# Substitutions in an antibody Fv modelled against Wsv483

A lone tryptophan, the only one in the target sequence, lies on the helical surface of the putative protein Wsv483 that this antibody Fv faces.

Target sequence: MAITYDEVWISTMREINICKDYIRNYEKKILSLEKELGIKASQLNEDMLKDKKIRKLYETKLALEREQERLKGLEELLK

Starting design: VH: QVQLLESGGGLVQPGRSLRLSCAASGFILSSNDMHWVRQPPGKGLEWVSGSLGNGRFTVYADSVKGRFTISRDSAKNSLHLQMNSLRVEDTALYYCAKVHSASSGSVAIDFYFAIWGQGTMVTVSS VL: AIRMTQSPSSLSASVGDRVTITCRASQSIYSFLNWYQQKPGKAPNLLIYADDLLLSGVPSRFSGSGSGTDFTLTISSLQPEDFATYYCQQSFDPPATFGGGTKVEIK

Predicted complex (target, then binder):
């Protein structure tokens, strides 16, 4: 089956949009957890990860960073 | 102040051609994703075509693909739509639209139409 | 193409009423749903993008909600300048498609 340039472009753009949606949801979850905990994800250190809720904030921050890297890679494909 | 002004509409017979222009002021057109959206009289909105990624990608609605060509003129800071093989169903008010520039999450392609011109009317009739 | 079904096609309301307009996509568009306002003889105005993000300068009485396939525009207390036609539009997958519109009229 032949795949046209338009089809490849559309498929990549769709992946970008899905990735952006994940990023948006992680950002919302981070803001919610920061409000509940009274801390910023940027202020986390290793000693704070003993708390289960703070660990969830940290894990969500890591998920966000992974999606941001995936987005960057997808955008490079359109360059 | 950001402004878009469409021109080039008119009354034409089916099968003929028209070229629409959209003059941009208050921003550099070549640095923005730009689109054509149309509205048939008394009906809703229909996206027609987009010039994306600083002009590196063009996309078209299926109903116009192969007949319409979107292009830019950087020297005139203008967007154009060459419409060939016009049909009665192409009758509509044609808008030029600029996307909303989100400040975060770097995007190459946007379909959020924040700035619109006043439109130029195209009537295709025998 | 993703079909956008908007309802109702028209409604009558009084100043101060809470108004809701719904939009359904034929497949998931995640949160990539935008809302526009259009008054007669004027171009559409973007109100809300990405489901629930208000464009700067849009009154806070406008709000968006939903995700996936079902979305709602809410006007919490209708004002005289809000009588217009409203369109939803998906920005997830080309071609960018609009709903059929909802005309909000004075009762």

All structures are computed, as is every verdict on whether a substitution helps, harms or preserves binding; nothing is measured. Heavy- and light-chain residues carry the prefixes H: and L:, target residues carry none, and numbering is sequential along each chain.

In the starting model, H:F57 and H:I109 lie against that tryptophan, W9. The light chain follows the helix from I10 to K28, placing aromatic rings around N17, I18 and D21, and acidic side chains beside R14, R24 and K28. Each trial starts from, and is compared with, the best design so far.

## Trial 1: L:S31E and L:A50Q

L:S31E with L:A50Q is predicted to be deleterious. Originally, L:S31 in CDR-L1 hydrogen-bonds to D21 and R24, while L:A50 in CDR-L2 rests against R24 and bonds to it through the backbone. The variant cannot be placed reliably. Glutamate may be repelled by D21, but either substitution could be responsible.

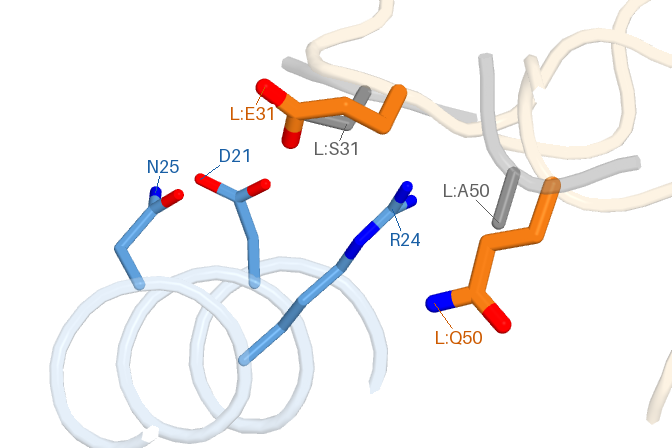
L:S31E and L:A50Q near D21, R24 and N25, with old side chains gray, new ones orange and target residues blue. In every panel, a dashed line is a polar contact in that particular model; the text goes by what most predictions agree on, which may be fewer bonds.

## Trial 2: L:S31L and L:F92W

Combining L:S31L and L:F92W gives a design that ranks worse. L:F92 in CDR-L3 covers R14, N17 and I18 and makes a backbone hydrogen bond to N17. The new geometry is uncertain; tryptophan may crowd this patch, and leucine lacks serine's hydrogen-bonding hydroxyl.

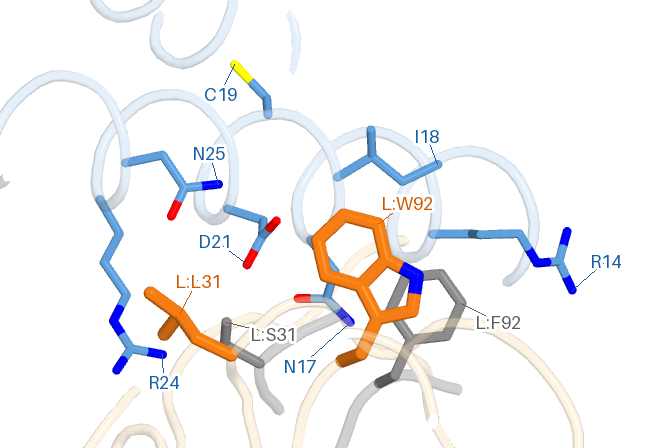
L:S31L and L:F92W overlaid on the earlier pose, with R14, N17, I18, D21 and R24.

## Trial 3: L:S31N and L:A50D

The pair L:S31N and L:A50D is predicted to be neutral and is not kept. Asparagine leans on R24 without serine's hydrogen bonds, and aspartate retains the backbone bond to R24 but forms no salt bridge. Elsewhere, H:V107 reaches E75 and L:F92 leaves R14, so gains and losses may cancel.

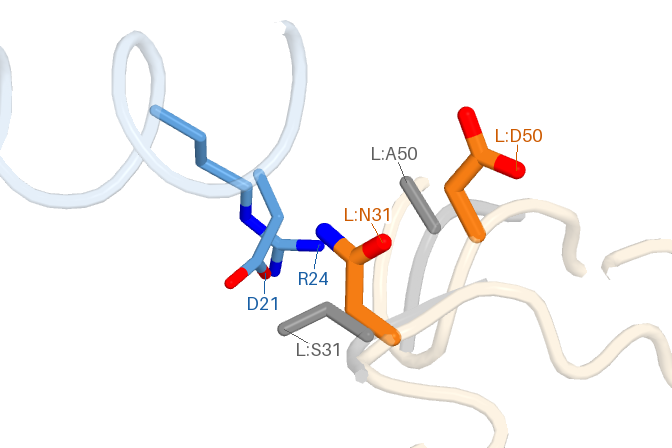
L:S31N and L:A50D beside D21 and R24.

## Trial 4: H:R56W and H:F57N

With H:R56W and H:F57N, the ranking is about the same, and neither is adopted. In CDR-H2, H:R56 originally hydrogen-bonds to the backbone of L78, and H:F57 contacts Y5 and W9. The variant has no dependable model, leaving this tolerance unexplained.

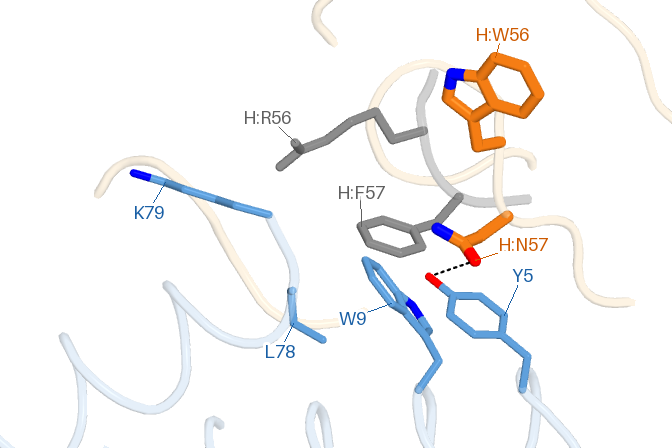
H:R56W and H:F57N with Y5, W9, L78 and K79.

## Trial 5: L:Y30T and L:S31G

L:Y30T plus L:S31G is inferior by the score. These CDR-L1 substitutions remove the ring lying on I18 and D21 and the hydroxyl facing D21 and R24. Smaller residues plausibly leave the helix less well covered, although their contacts cannot be assigned.

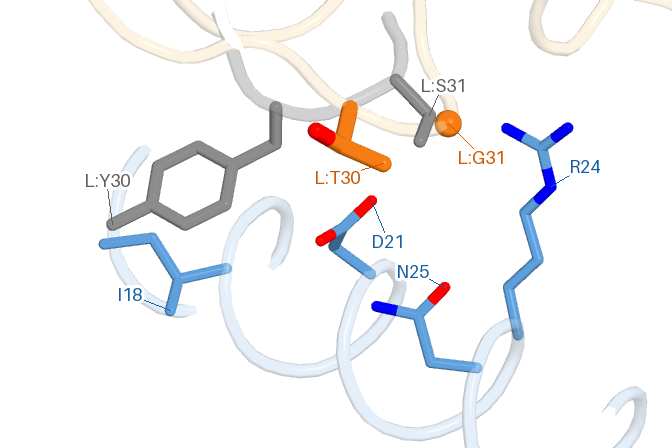
L:Y30T and L:S31G overlaid on the earlier pose, near I18, D21 and R24.

## Trial 6: H:N32H and H:F57L

On introducing H:N32H and H:F57L, the modelled interface improves, and both are carried forward. Position H:32 in CDR-H1 makes no lasting target contact before or after. H:L57 keeps W9 and exchanges Y5 for D6 and I10. A branched aliphatic side chain may fit between these helical turns better than a flat ring, though its contribution is not isolated.

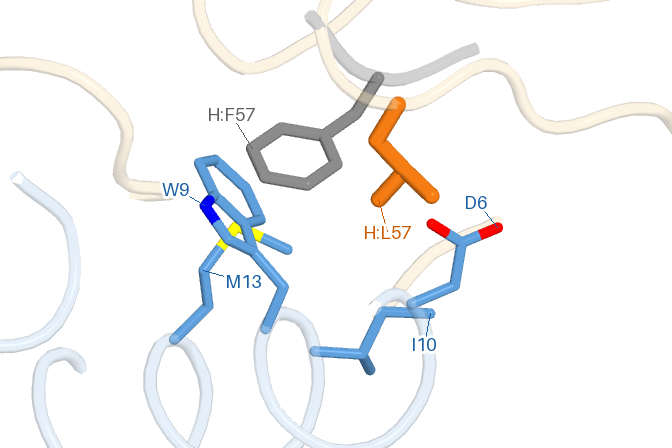
H:F57L with D6, W9, I10 and M13, the old binder overlaid on the new pose.

## Trial 7: H:V107M and L:F92T

H:V107M together with L:F92T ranks far worse. Beforehand, H:V107 in CDR-H3 only grazes M13, whereas L:F92 lies across N17 and I18. Losing that aromatic surface is a plausible cause, but the variant's placement is unreliable and methionine may also contribute.

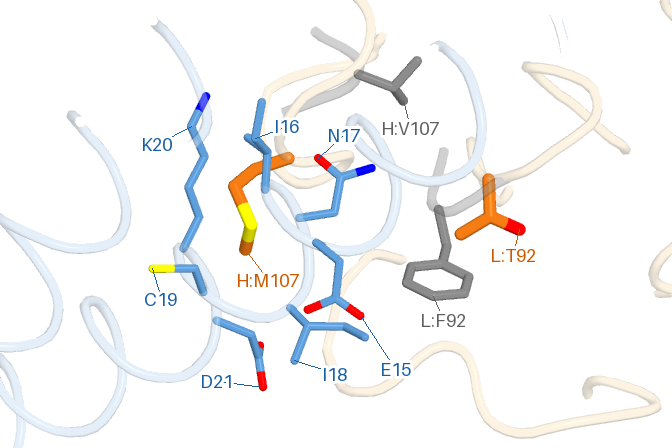
H:V107M and L:F92T overlaid on the earlier pose, near I16, N17, I18 and K20.

## Trial 8: L:S31G

On its own, L:S31G is predicted to be deleterious. No trustworthy pose emerges, but the single substitution shows that serine is preferred to glycine here. Its hydrogen bonds to D21 and R24 probably help, and glycine may also loosen the loop.

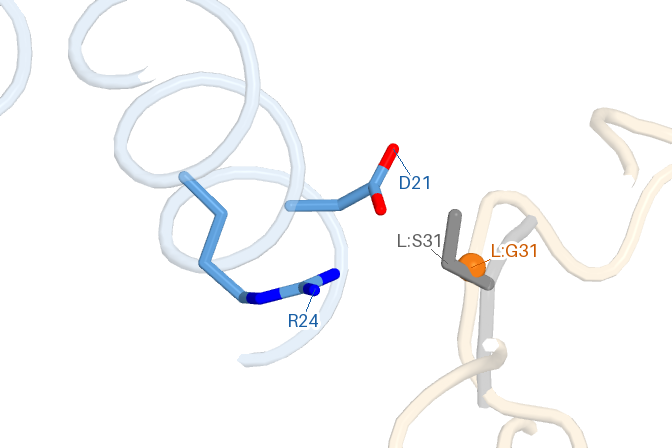
L:S31G next to D21 and R24.

## Trial 9: H:S106F and L:F32Y

H:S106F and L:F32Y leave the ranking essentially unchanged and are not retained. Phenylalanine gives a previously unengaged CDR-H3 position a contact with E75. In CDR-L1, tyrosine keeps the contact with N17 and adds a hydrogen bond to its backbone. Loss of a bond between H:R56 and Y5 may offset these gains.

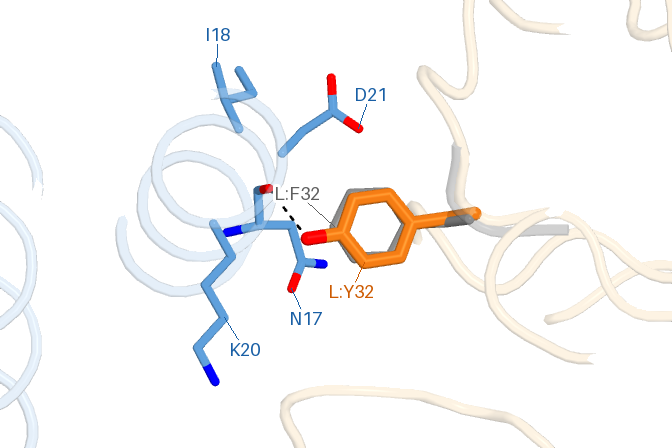
L:F32Y among N17, I18, K20 and D21.

## Trial 10: L:S31R and L:F92E

With L:S31R and L:F92E, the modelled interface deteriorates sharply. The new contacts are unresolved. Arginine brings positive charge near R24, where serine hydrogen-bonds, and glutamate replaces the ring over N17 and the nonpolar I18; either could be costly.

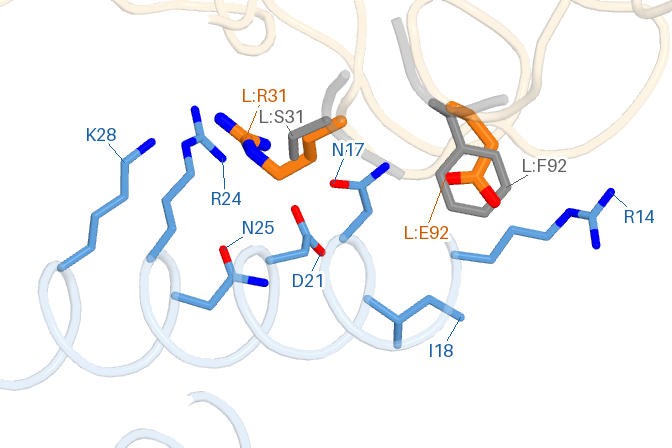
L:S31R and L:F92E overlaid on the earlier pose, with R14, N17, I18, D21, R24 and K28.

## Trial 11: H:A108K and L:D93E

The design bearing H:A108K and L:D93E is superior by the score and becomes the best design so far. In CDR-H3, alanine brushes K20, while lysine has no persistent partner. In CDR-L3, glutamate preserves aspartate's salt bridge to R14. Its extra reach might ease that pairing, but the contacts do not explain the gain.

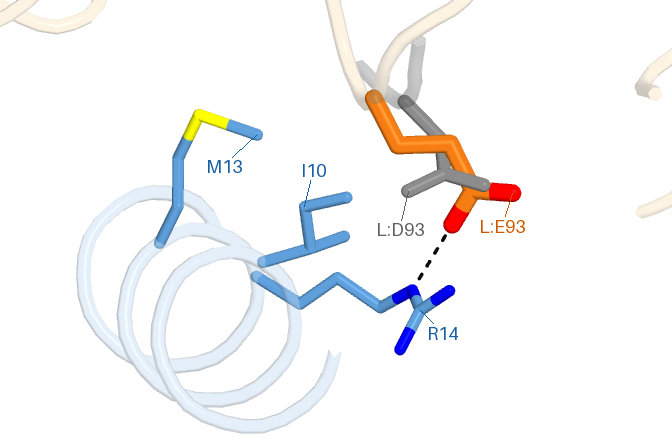
L:D93E with I10, M13 and R14.

## Trial 12: L:Y30L

L:Y30L ranks worse. Leucine still meets I18 and D21, but the Fv shifts. The heavy chain gains contacts with W9 and K79, while H:L57 leaves D6 and L:S31 loses a hydrogen bond to D21. Tyrosine may therefore help position its neighbours as well as cover the helix.

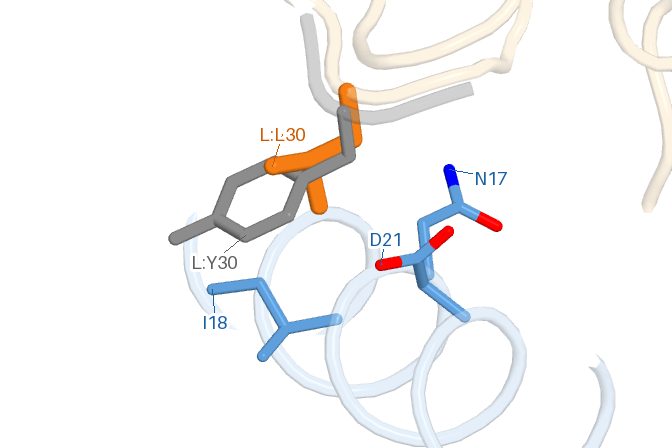
L:Y30L beside N17, I18 and D21.

## Trial 13: H:S103R and H:I109L

H:S103R with H:I109L is predicted to be neutral, so the best design so far stands. H:S103 has no stable target contact and H:I109 only skims N17 at this stage. Neither CDR-H3 replacement engages the target, consistent with the lack of effect.

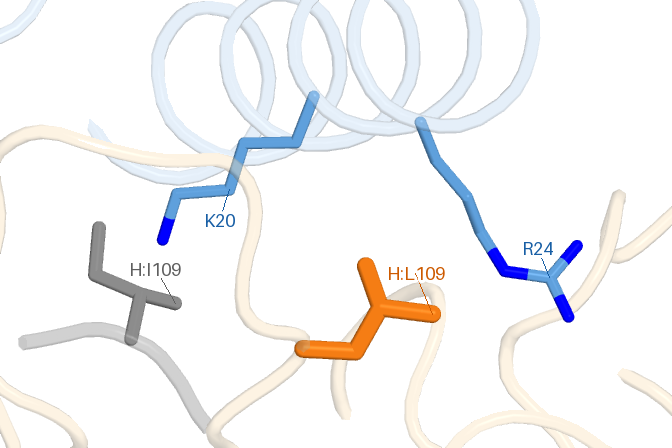
H:I109L near K20 and R24, the old binder overlaid on the new pose.

## Trial 14: H:G105L

The substitution H:G105L is predicted to be beneficial and is kept. Where glycine offers no sustained contact, leucine rests against E27. H:S106 also gains a backbone hydrogen bond to E27, and H:V107 settles against K20 and I23. Long charged side chains have nonpolar stems, and leucine may use that surface to seat CDR-H3 on the helix.

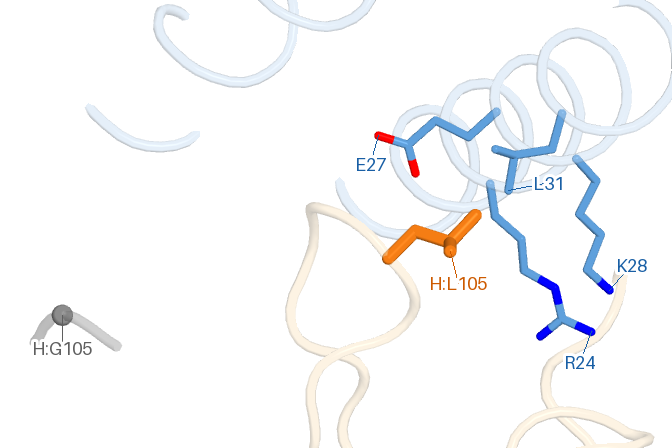
H:G105L with R24, E27, K28 and L31, the old binder overlaid on the new pose.

## Trial 15: H:R56A

H:R56A is predicted to be strongly deleterious. The hydrogen bond to the L78 backbone disappears, and alanine scarcely reaches Y5. The Fv moves: H:L105 and H:S106 leave E27, with H:L105 turning to E75 and H:V107 to W9 and M13. Since tryptophan is tolerated here alongside H:F57N in trial 4, side-chain bulk may matter more than that particular bond.

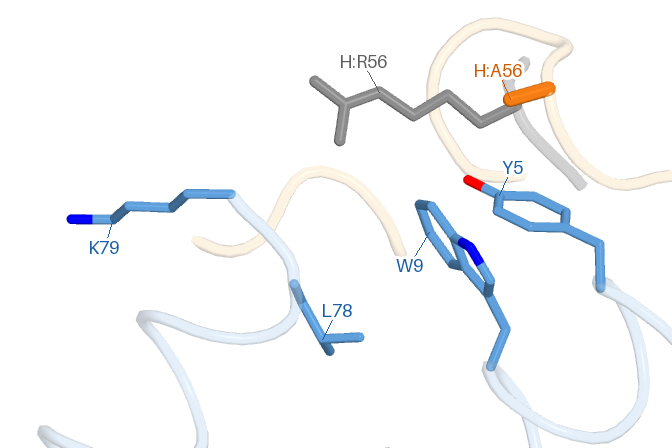
H:R56A with Y5, W9, L78 and K79.

## Trial 16: H:S106G and L:D51A

H:S106G combined with L:D51A ranks better, and both are adopted. Glycine gives up serine's hydrogen bonds to E27, and alanine in CDR-L2 drops a marginal contact with R24. R24 changes partners, releasing L:A50 and L:D52 to hydrogen-bond with H:S104 and lie against H:L105, which also reaches K28. A more flexible CDR-H3, a less acidic CDR-L2, or both may favor this exchange.

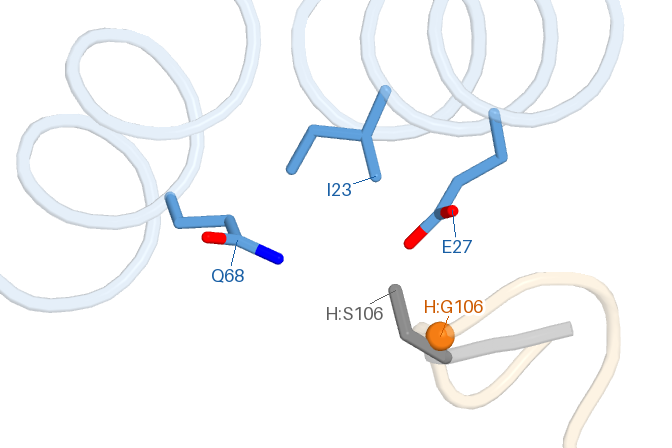
H:S106G near I23, E27 and Q68.

## Trial 17: H:I109P and L:Y30W

After H:I109P and L:Y30W, the design is far inferior by the score. H:I109 by now contacts R24, whereas proline meets M13; tryptophan keeps tyrosine's contacts with I18 and D21. The binder reorients, R24 returns to L:A50 and L:D52, H:S104 loses R24, and H:L105 loses R24 and E27. Proline may distort CDR-H3, or the larger ring may displace the Fv.

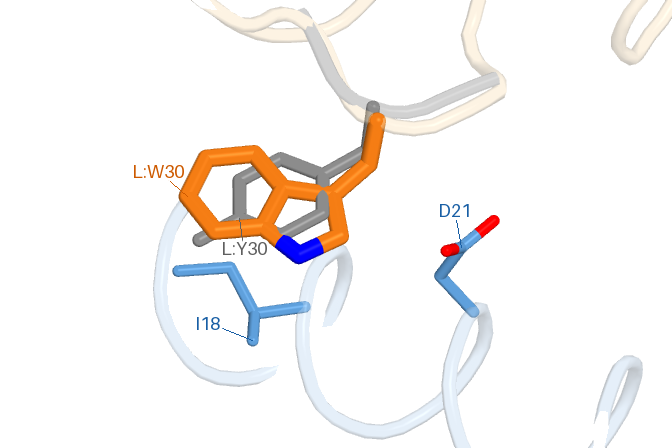
L:Y30W against I18 and D21.

## Trial 18: H:V107D and L:S91Q

With H:V107D and L:S91Q, the modelled interface deteriorates. Valine nestles among K20, I23 and R24, but aspartate holds none of them. Hydrogen bonds from H:S104 to R24 and H:K108 to K20 vanish, and R24 reverts to the light chain. Position L:91 in CDR-L3 only brushes N17 either way, so loss of valine's nonpolar surface is the likelier, though unproven, cause.

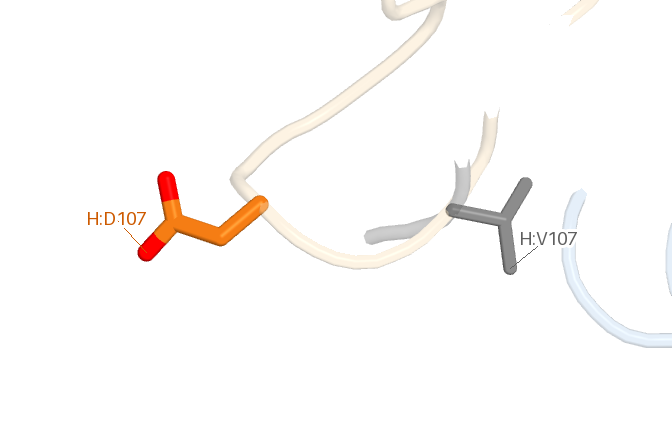
H:V107D, with the old binder overlaid on the new pose and no target residue close enough to draw.

## The final design and what the target favors

The design from trial 16 is the best overall and ranks far better than the start. It carries H:N32H, H:F57L, H:G105L, H:S106G, H:A108K, L:D51A and L:D93E, and its interface is predicted with confidence.

Final design: VH: QVQLLESGGGLVQPGRSLRLSCAASGFILSSHDMHWVRQPPGKGLEWVSGSLGNGRLTVYADSVKGRFTISRDSAKNSLHLQMNSLRVEDTALYYCAKVHSASSLGVKIDFYFAIWGQGTMVTVSS VL: AIRMTQSPSSLSASVGDRVTITCRASQSIYSFLNWYQQKPGKAPNLLIYAADLLLSGVPSRFSGSGSGTDFTLTISSLQPEDFATYYCQQSFEPPATFGGGTKVEIK

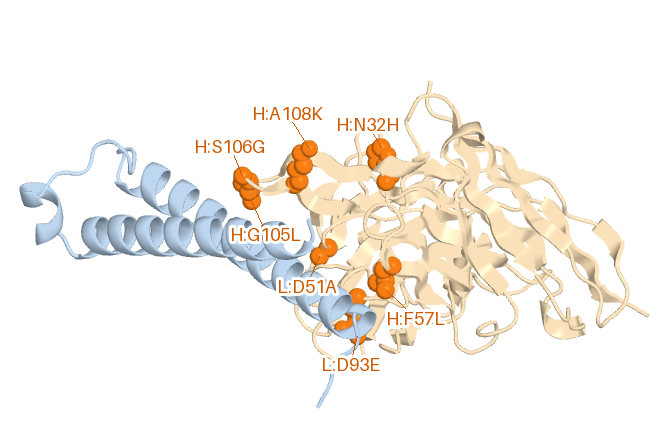
The final complex, with the target pale blue, the binder pale orange and side chains that differ from the start as orange spheres.

The predictions favor aliphatic CDR-H3 side chains along the largely charged stretch from K20 to K28: leucine at H:105, the only substitution shown to help on its own, with valine at H:107 and isoleucine at H:109. Hydrogen bonds from H:S104 to R24 and from the H:K108 backbone to K20 accompany them. Around W9, the models favor leucine at H:57 and a large residue at H:56, where arginine reaches the L78 backbone.

On the light chain, they favor tyrosine at L:30 and phenylalanine at L:92 over I18, an aromatic ring at L:32 against N17, and a small polar residue at L:31 beside D21. Acidic residues at L:52 and L:93 pair with K28 and R14.

The predictions argue against alanine at H:56, leucine at L:30 and glycine at L:31. Less directly, because the evidence comes from paired substitutions, they also discourage long side chains at L:31, threonine or tryptophan at L:30, replacement of L:F92, aspartate at H:107 and proline at H:109.